# Nanobody substitutions against a Nitrosomonas ureae sulfurtransferase

The target is a rhodanese-related sulfurtransferase from Nitrosomonas ureae.

Target sequence: MGDVHAKLIQGIQFHFIDVREDHEFLIDHAAGARHLGKGIIERDIETVIPEKNTLIILYCGGGYRSALVADTLQLMGYKNVLSLVGGIKALRDAGFPLKRNESIKKNNYSYCM

Starting nanobody, numbered sequentially along the chain: DVQLVESGGGLVQPGGSLRLSCAASGRPVSYNPMGWFRQAPGKEREFVVAIDGNGDTDDAVSLEGRFTISRDNAKNTVYLQINSLRPEDTAVYYCASGKYYNGYNTESESYYDYWGQGTLVTVSS

Folding the sequences together gives this model.
Amino acid sequence: MGDVHAKLIQGIQFHFIDVREDHEFLIDHAAGARHLGKGIIERDIETVIPEKNTLIILYCGGGYRSALVADTLQLMGYKNVLSLVGGIKALRDAGFPLKRNESIKKNNYSYCM
Amino acid sequence: DVQLVESGGGLVQPGGSLRLSCAASGRPVSYNPMGWFRQAPGKEREFVVAIDGNGDTDDAVSLEGRFTISRDNAKNTVYLQINSLRPEDTAVYYCASGKYYNGYNTESESYYDYWGQGTLVTVSS
């Protein structure tokens, strides 16, 4: 039951989390996704999402990294964590809305925008 | 329970500037989307500017960049900076708080589950 579109059709509210690295997130990401990269999410999740029964849907590039993170969060007591099969590639193929990180546009003058 | 209290409204002259505050309780302003909306007399409420859970901002294009959102995590407060005020900016300004993805984006009123009661800004010569 990792299909984000099925959850949206049912009208279920959830935390949508991109666990990719900063540079991947900055190119694009799912609209409505919060960035908590692998390695960072384990450090910060209890502060950011203290409710351990809330629905969390994770994604990465292809689904492998987010599945590993889901296992870790479940060991930390998060009971309702799903990993999106196919990652952001599946979202693109399905036409899910994608967004660029606007704060990088403001800070990218030195990066040859 | 989330409560949002706007302040800082008042009477200002055209061309002036004003900063509105939204003091939040029951939900951190860090990590959670916050938005500003406004309702002019006789009009529907409209999107002004928002900040998402990543700290990225998005503003209504028609407002020509005159409106800027910021936040102070220590005070659990968000601000709306309004520059180059025009008479058509006269409106009640509302702060809104969101948390969960629900299929809407931060420009939509339907994204937000808690709203303040608003603060009035009047622009006159």

None of these binders has been made or assayed, so every structure and binding effect is a computed prediction.

## Round 1: p.Pro28Met

Predicted affinity for the p.Pro28Met variant goes down sharply. The binder's Pro28, in CDR1, has no lasting contact with the target, yet with methionine the nanobody cannot be placed reliably. The contacts do not explain this, though proline's ring restricts the backbone and may help shape the loop. The starting sequence remains the parent.

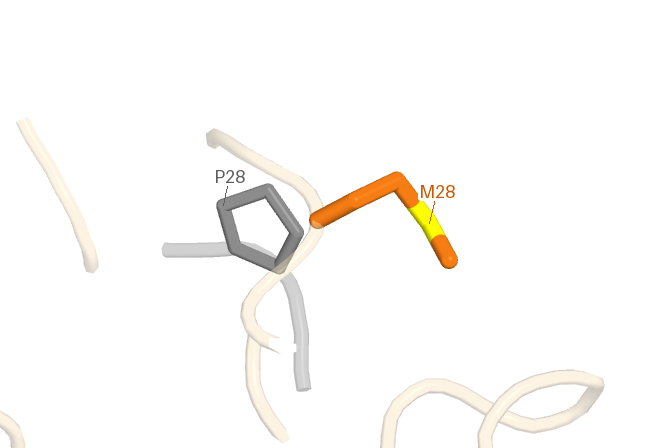
The p.Pro28Met site, with no target residue near enough to draw; close-ups show the old side chain in gray, the new in orange and target residues in blue. In every panel, a dashed line is a polar contact in that particular model; a bond that most other predictions lack is treated as absent in the text.

## Round 2: p.Asn54Met

Consequence of p.Asn54Met: greatly weakened predicted binding. In CDR2, Asn54 rests against the target's Phe25 and Arg34 and hydrogen-bonds to the backbone of Ala33 and His35. Methionine cannot replace those bonds, which may be why this variant finds no dependable binding position. The substitution is dropped.

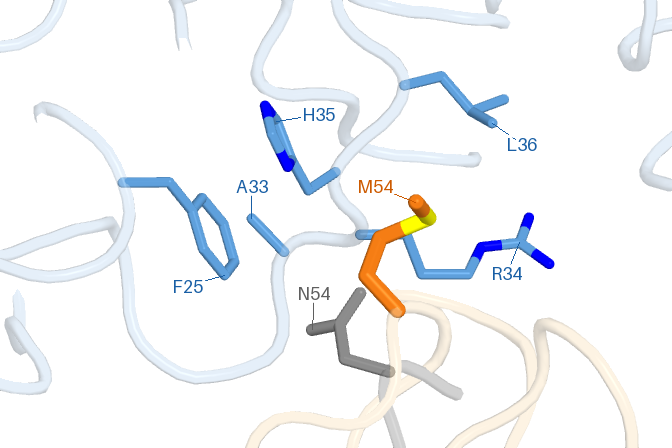
p.Asn54Met beside target Phe25, Ala33, Arg34, His35 and Leu36.

## Round 3: p.Asn32Asp

Basically, p.Asn32Asp pushes predicted binding upward. Asn32 in CDR1 only grazes the target's Arg34, whereas aspartate, similar in shape but negatively charged, forms a salt bridge with it. That pairing is the likely source of the gain.

The nanobody also repositions. Its Tyr31 gains a hydrogen bond to target Asp44, and its Asp56 a salt bridge to target Lys99. Less favorably, its Asp1 approaches the like-charged target Glu51, and its own Lys99 stops packing against target His15. This variant becomes the parent sequence.

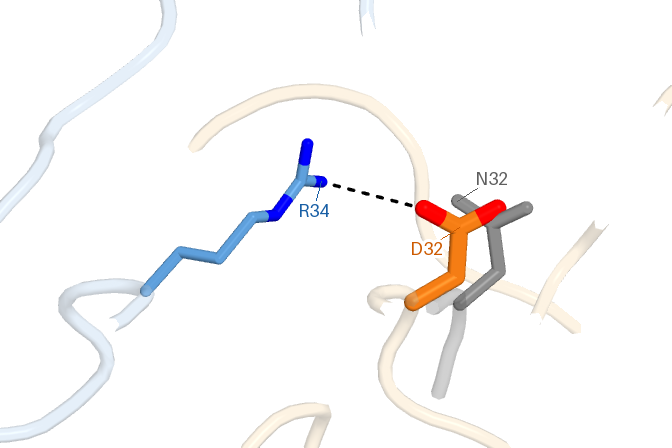
p.Asn32Asp beside target Arg34.

## Round 4: p.Tyr111Val

On the matter of p.Tyr111Val, predicted binding suffers. Tyr111 in CDR3 brushes the target's Gly32, and the shorter valine keeps no consistent contact. So light a touch hardly explains the decline, so the ring may also support the loop. Tyr111 stays.

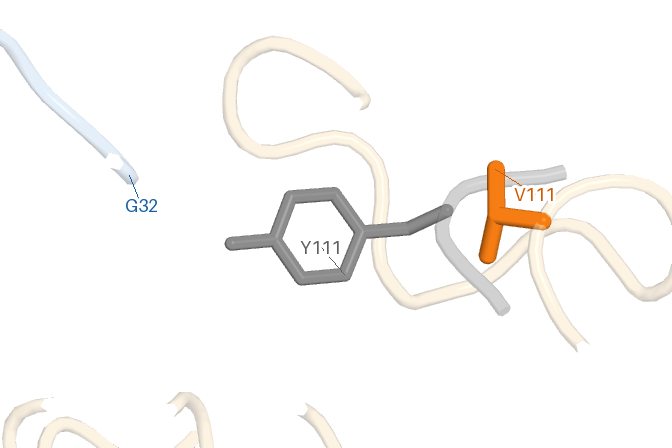
p.Tyr111Val near target Gly32.

## Round 5: p.Glu107Tyr

Predicted affinity for the p.Glu107Tyr variant falls steeply. Neither side chain at this CDR3 position holds on to the target. The losses appear elsewhere: binder Tyr100 leaves target Phe14, and binder Tyr104 leaves target Ala31 and Pro97. This suggests an indirect effect on how the loop sits. The parent sequence is unchanged.

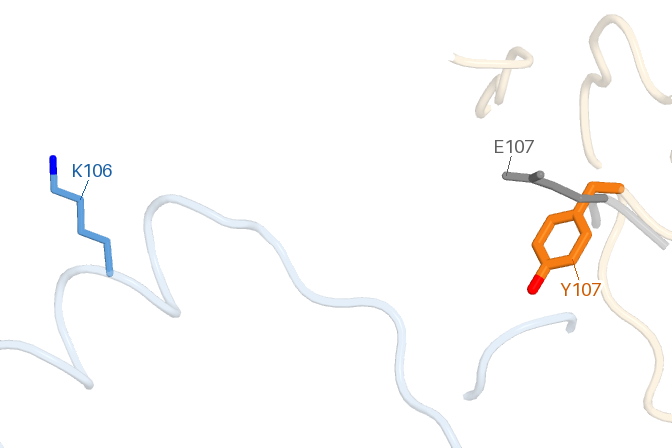
p.Glu107Tyr near target Lys106.

## Round 6: p.Tyr104Asn

Consequence of p.Tyr104Asn: much weaker modelled binding. Tyr104 in CDR3 lies against Ala31 and Pro97, both in target loops. The small, polar asparagine makes no sustained contact, and binder Tyr101 loses its hydrogen bond to the backbone of target Ala31. The tyrosine, which is kept, probably covers this nonpolar patch while steadying the nearby residue.

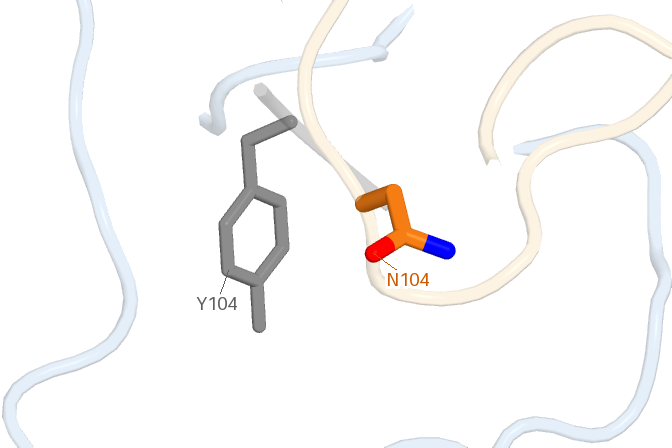
p.Tyr104Asn, with the old binder overlaid on the new pose and no target residue near enough to draw.

## Round 7: p.Pro33Glu

Basically, p.Pro33Glu pushes predicted binding far downward. Pro33 in CDR1 lightly meets the target's Arg34, while glutamate only skims the target's Lys99. The nanobody moves, breaking salt bridges from binder Asp56 to target Lys99 and from binder Lys99 to target Glu51. Relief of the like-charge approach between binder Asp1 and target Glu51 evidently does not compensate. A nearby positive charge seems insufficient reason to add an acid, and Pro33 stays.

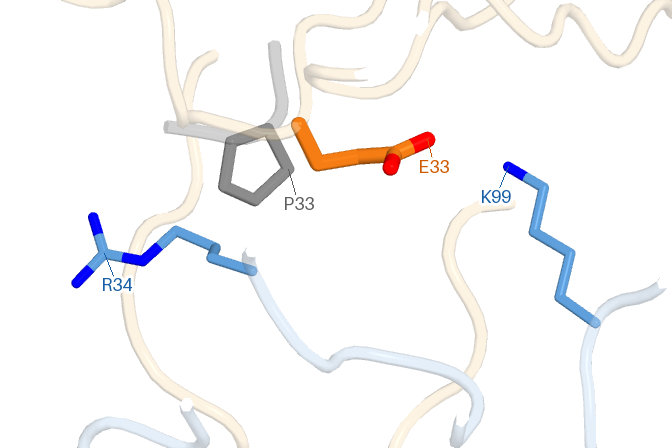
p.Pro33Glu with target Arg34 and Lys99.

## Round 8: p.Tyr101Arg

On the matter of p.Tyr101Arg, predicted binding suffers badly. Tyr101 in CDR3 nestles among the target's Leu8, Phe14, Phe16 and Gly32. It forms a backbone-to-backbone hydrogen bond with Phe14 and also bonds to the backbone of Ala31. With arginine, no convincing complex emerges, plausibly because a flexible, charged side chain is a poor substitute for a broad ring in these hydrophobic surroundings. The substitution is discarded.

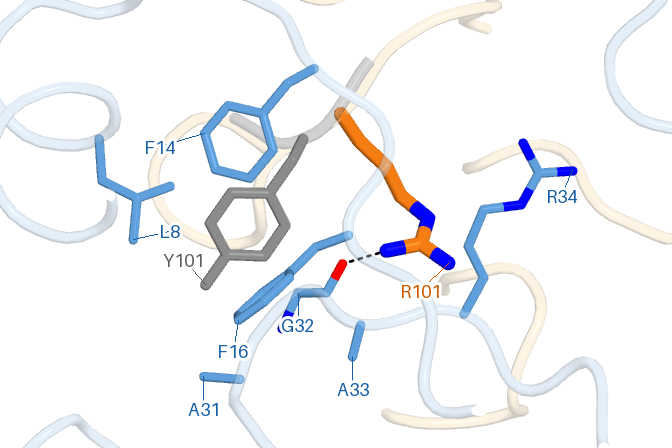
p.Tyr101Arg among target Leu8, Phe14, Phe16 and Ala31 through Arg34.

## Round 9: p.Tyr104Met

Predicted affinity for the p.Tyr104Met variant drops sharply. Methionine is hydrophobic, but it loses the tyrosine's packing against target Ala31 and Pro97 and finds no stable replacement. Nonpolar character alone appears not to satisfy this site. The parent sequence keeps Tyr104.

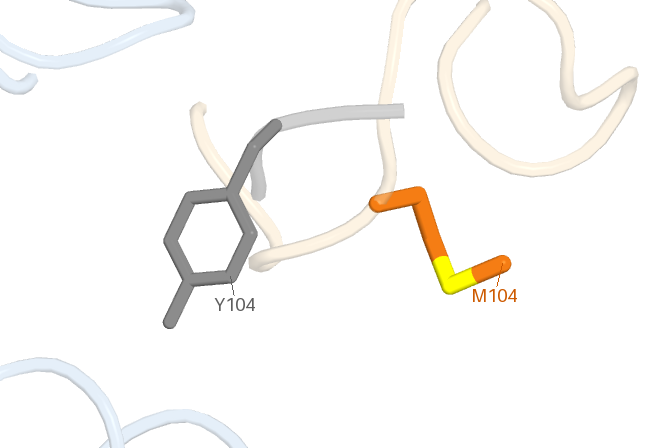
p.Tyr104Met, with the old binder overlaid on the new pose and no target residue near enough to draw.

## Round 10: p.Tyr101His

Consequence of p.Tyr101His: greatly weakened predicted binding. Histidine gives up the tyrosine's packing with target Leu8, Phe14, Phe16 and Gly32 and leans on Arg34 instead. Its backbone pairs with Phe16 rather than Phe14, and it bonds to the backbone of Gly32 rather than Ala31.

Binder Tyr104 picks up target Leu8 and binder Asp1 moves away from target Glu51, but the binder's Tyr31 loses its hydrogen bond to target Asp44, and its Asp52 the salt bridge to target Lys99. Like arginine, this smaller, more polar ring seems unable to fill the hydrophobic site. Tyr101 stays.

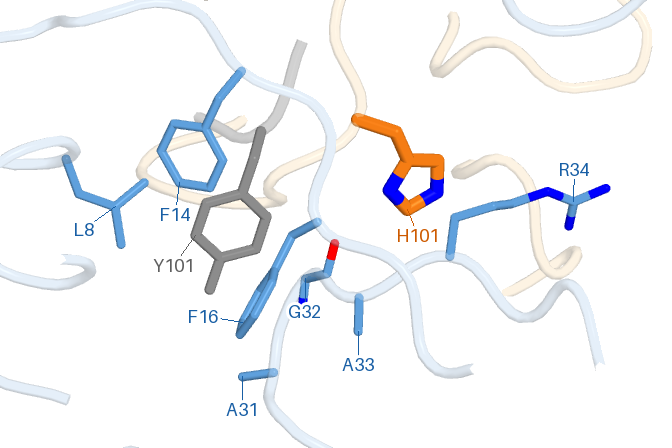
p.Tyr101His among target Leu8, Phe14, Phe16 and Ala31 through Arg34.

## Round 11: p.Tyr104Phe

Basically, p.Tyr104Phe pushes modelled binding steeply downward. Only a hydroxyl is removed, yet the nanobody resettles. The ring leaves target Pro97 and now meets Leu8, Ala31, Gly32 and Phe96, while binder Tyr101 gains backbone hydrogen bonds with target His15 and Phe16 and contact with Arg34.

In exchange, binder Asp32 and Asp52 lose their salt bridges to target Arg34 and Lys99, respectively, and binder Tyr31 loses its bond to target Asp44. The hydroxyl may help hold the ring in a position compatible with the rest of the interface. The variant is set aside.

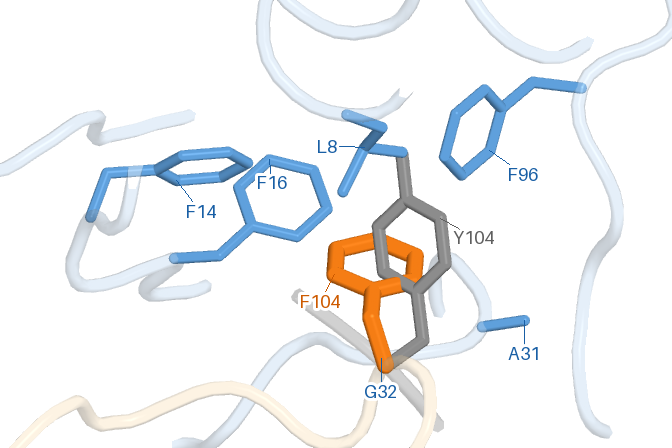
p.Tyr104Phe, with the old binder overlaid on the new pose, near target Leu8, Phe14, Phe16, Ala31, Gly32 and Phe96.

## Round 12: p.Tyr100Leu

On the matter of p.Tyr100Leu, predicted binding suffers heavily. Tyr100 in CDR3 lies along the target's Gln13, Phe14 and His15, where a loop runs into a strand. The leucine variant has no trustworthy placement, suggesting that a branched aliphatic group cannot reproduce the fit of tyrosine's flat ring. Tyr100 is retained.

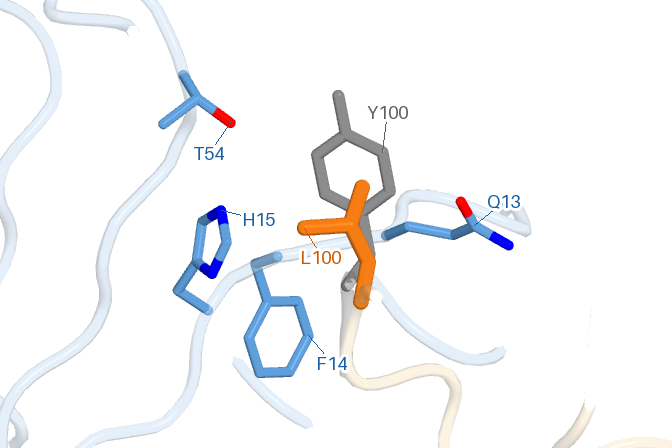
p.Tyr100Leu beside target Gln13, Phe14, His15 and Thr54.

## Round 13: p.Tyr100Trp

Predicted affinity for the p.Tyr100Trp variant goes down by a wide margin. Tryptophan keeps an aromatic face, but the tyrosine's fit along target Gln13 through His15 gives way to an uncertain binding arrangement. Taken with leucine, this suggests that size and shape matter beyond hydrophobicity or aromaticity. The parent sequence stands.

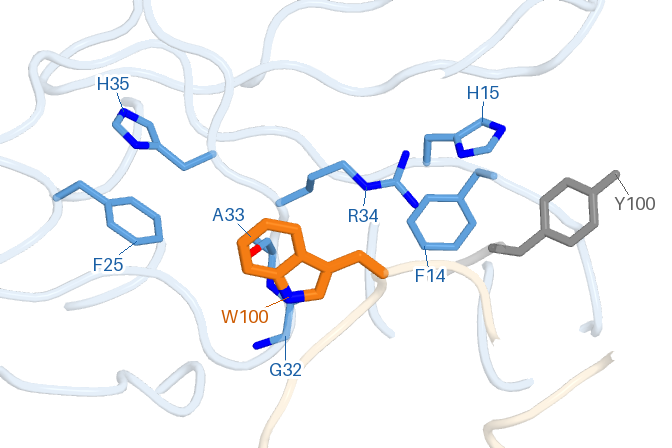
The p.Tyr100Trp variant overlaid on the parent's pose, with target Phe14, His15, Phe25 and Gly32 through His35.

## Round 14: p.Glu107Arg

Consequence of p.Glu107Arg: weakened predicted binding. Arginine, like the glutamate it replaces, has no persistent target partner, so the contacts leave the result unexplained. This substitution and the earlier tyrosine both remove a negative charge, which might matter for loop shape or longer-range attraction. Glu107 stays.

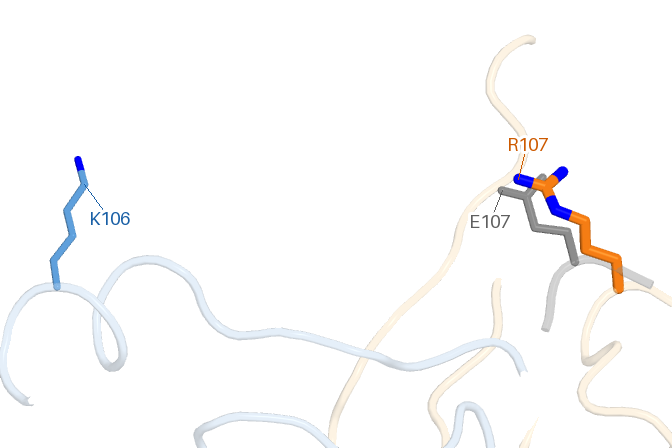
p.Glu107Arg near target Lys106.

## Round 15: p.Tyr104Asp

Basically, p.Tyr104Asp pushes predicted binding downward. Where tyrosine rests on target Ala31 and Pro97, aspartate just skims Ala31 and Gly32. The nanobody reorients, and its Tyr111 now packs against target Gly32 and hydrogen-bonds to that backbone. However, binder Asp52 and Asp56 both lose target Lys99, and binder Asn54 loses its bond to the backbone of target Ala33. The Tyr111 contacts may explain why the decline is milder than with asparagine, methionine or phenylalanine. The substitution is not kept.

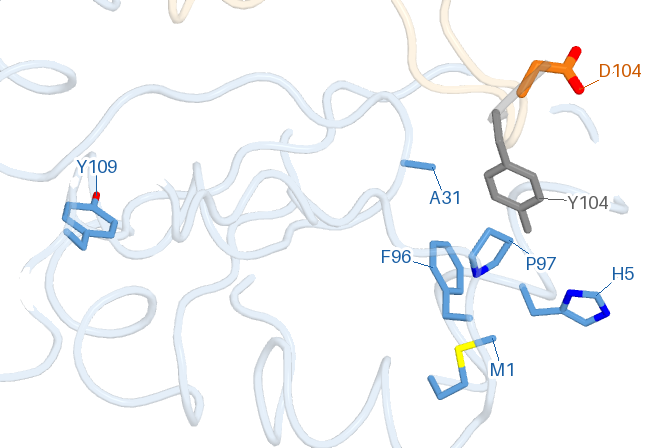
p.Tyr104Asp with target Met1, His5, Ala31, Phe96, Pro97 and Tyr109.

## Round 16: p.Tyr100Ser

On the matter of p.Tyr100Ser, predicted binding suffers severely. Serine offers a hydroxyl but lacks the ring that spans target Gln13, Phe14 and His15, and the complex cannot be modelled with confidence. A hydroxyl so close to the backbone is presumably no stand-in for the whole tyrosine. The parent sequence carries on.

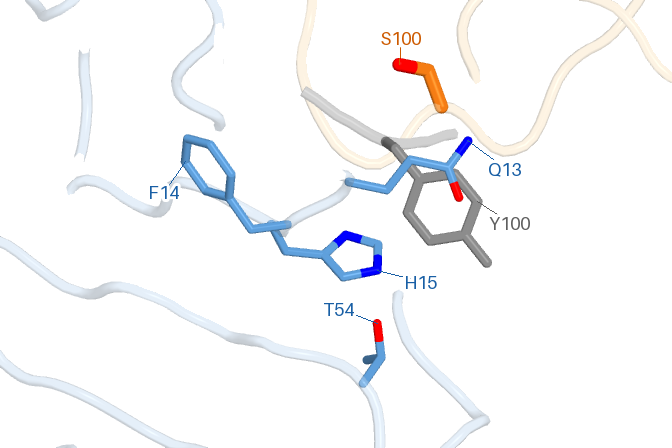
p.Tyr100Ser beside target Gln13, Phe14, His15 and Thr54.

## Round 17: p.Tyr104Ser

Predicted affinity for the p.Tyr104Ser variant falls sharply. Serine loses hold of target Ala31 and Pro97, and the nanobody is displaced. Hydrogen bonds break between binder Tyr31 and target Asp44, the binder's Lys99 backbone and target His15, and binder Tyr101 and the target's Ala31 backbone. Together with the other variants here, this suggests that the site needs ring and hydroxyl together. Tyr104 remains.

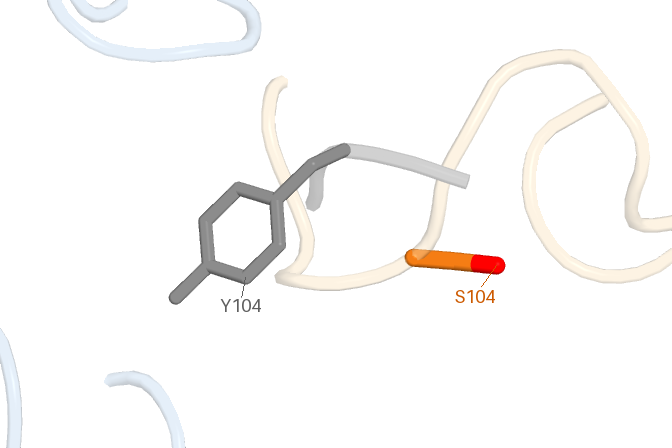
p.Tyr104Ser, with the old binder overlaid on the new pose and no target residue near enough to draw.

## Round 18: p.Asn54Met

Consequence of p.Asn54Met, now alongside Asp32: strengthened predicted binding. Asn54 touches target Phe25 and hydrogen-bonds to the backbone of Ala33 and His35. Methionine trades those bonds for broader packing against Asp22, Phe25 and Leu26 on a target helix and His35 on a strand. Binder Tyr31 and Pro33 gain packing with target Ile40 and Arg34, respectively. Against that, binder Asp52 loses its salt bridge to target Lys99, and binder Arg27 nears the like-charged target Arg34.

The same substitution fares far worse in round 2, and the parents differ only at position 32. Possibly the Asp32 salt bridge secures the nanobody enough to make the asparagine's bonds dispensable, letting methionine use the nonpolar surface. This variant becomes the parent sequence.

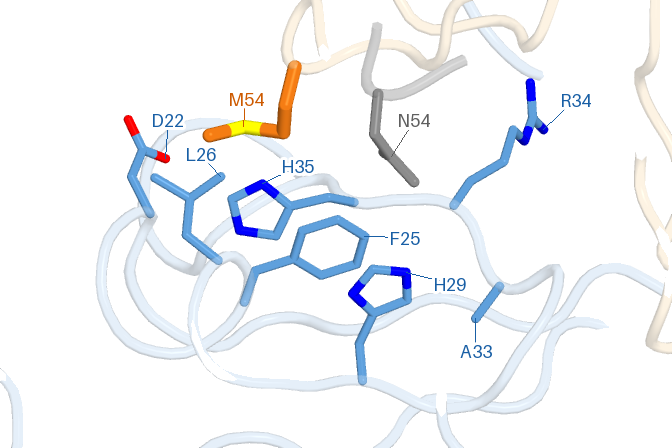
p.Asn54Met among target Asp22, Phe25, Leu26, His29, Ala33, Arg34 and His35.

## Round 19: p.Tyr100Ala

Basically, p.Tyr100Ala pushes predicted binding far downward. A methyl group replaces the side chain lying along target Gln13, Phe14 and His15, and no reliable binding position is found. As with leucine, tryptophan and serine, the tyrosine's particular fit seems to be what is missing. The substitution is dropped.

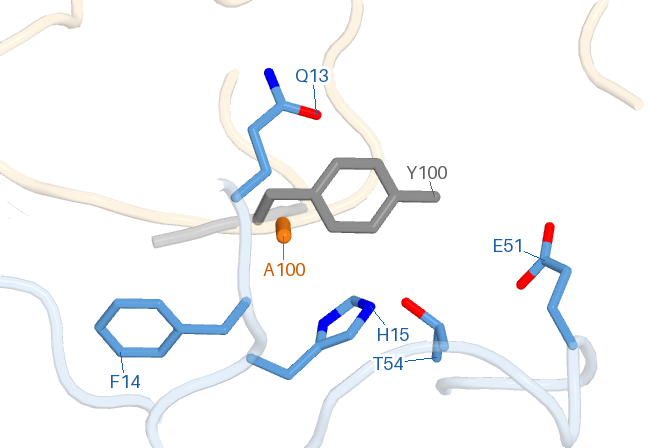
p.Tyr100Ala beside target Gln13, Phe14, His15, Glu51 and Thr54.

## The final design and what the target favors

The best design is p.Asn32Asp/p.Asn54Met, with a confidently modelled interface and predicted binding far better than at the start.

Final sequence: DVQLVESGGGLVQPGGSLRLSCAASGRPVSYDPMGWFRQAPGKEREFVVAIDGMGDTDDAVSLEGRFTISRDNAKNTVYLQINSLRPEDTAVYYCASGKYYNGYNTESESYYDYWGQGTLVTVSS

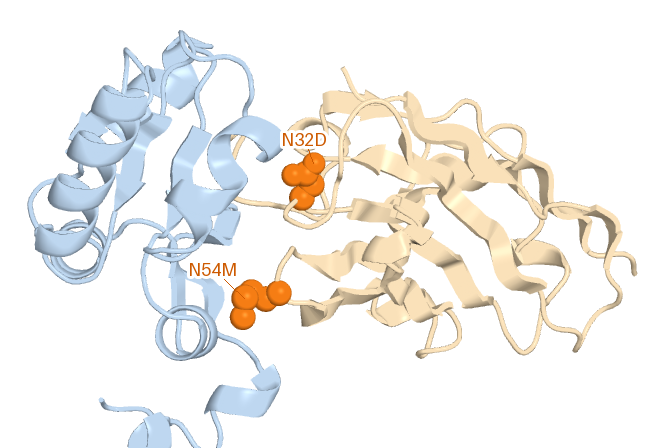
The whole final complex, with the target in pale blue, the binder in pale orange and the side chains that differ from the start as orange spheres.

The predictions favor tyrosine at binder positions 100, 101 and 104 in CDR3. In the final model, Tyr100 covers target Gln13 through His15. Tyr101 fills a hydrophobic site that includes target Val4, Leu8, Phe14, Phe16 and Phe96, with hydrogen bonds to the backbone of Phe14 and Ala31. Tyr104 rests on target Leu8, Phe96 and Pro97 and hydrogen-bonds to His5. Every replacement tried at these positions lowers predicted binding, even the aromatic ones.

They also favor an acid at binder position 32, facing target Arg34, and, once that is present, methionine at position 54 against target Phe25 and Leu26. Binder Tyr31 packs with target Leu36, Ile40 and Val48 and bonds to Arg43 and Asp44, while salt bridges join binder Lys99 to target Glu51 and binder Asp58 to target Lys99. These three binder residues are never varied, so their importance is inferred from contacts alone.

The predictions argue against losing the CDR3 tyrosines, introducing Met54 without Asp32, or assuming that residues with little direct contact are free to change. Pro28, Pro33, Glu107 and Tyr111 all look peripheral when substituted, yet replacing each one weakens computed binding.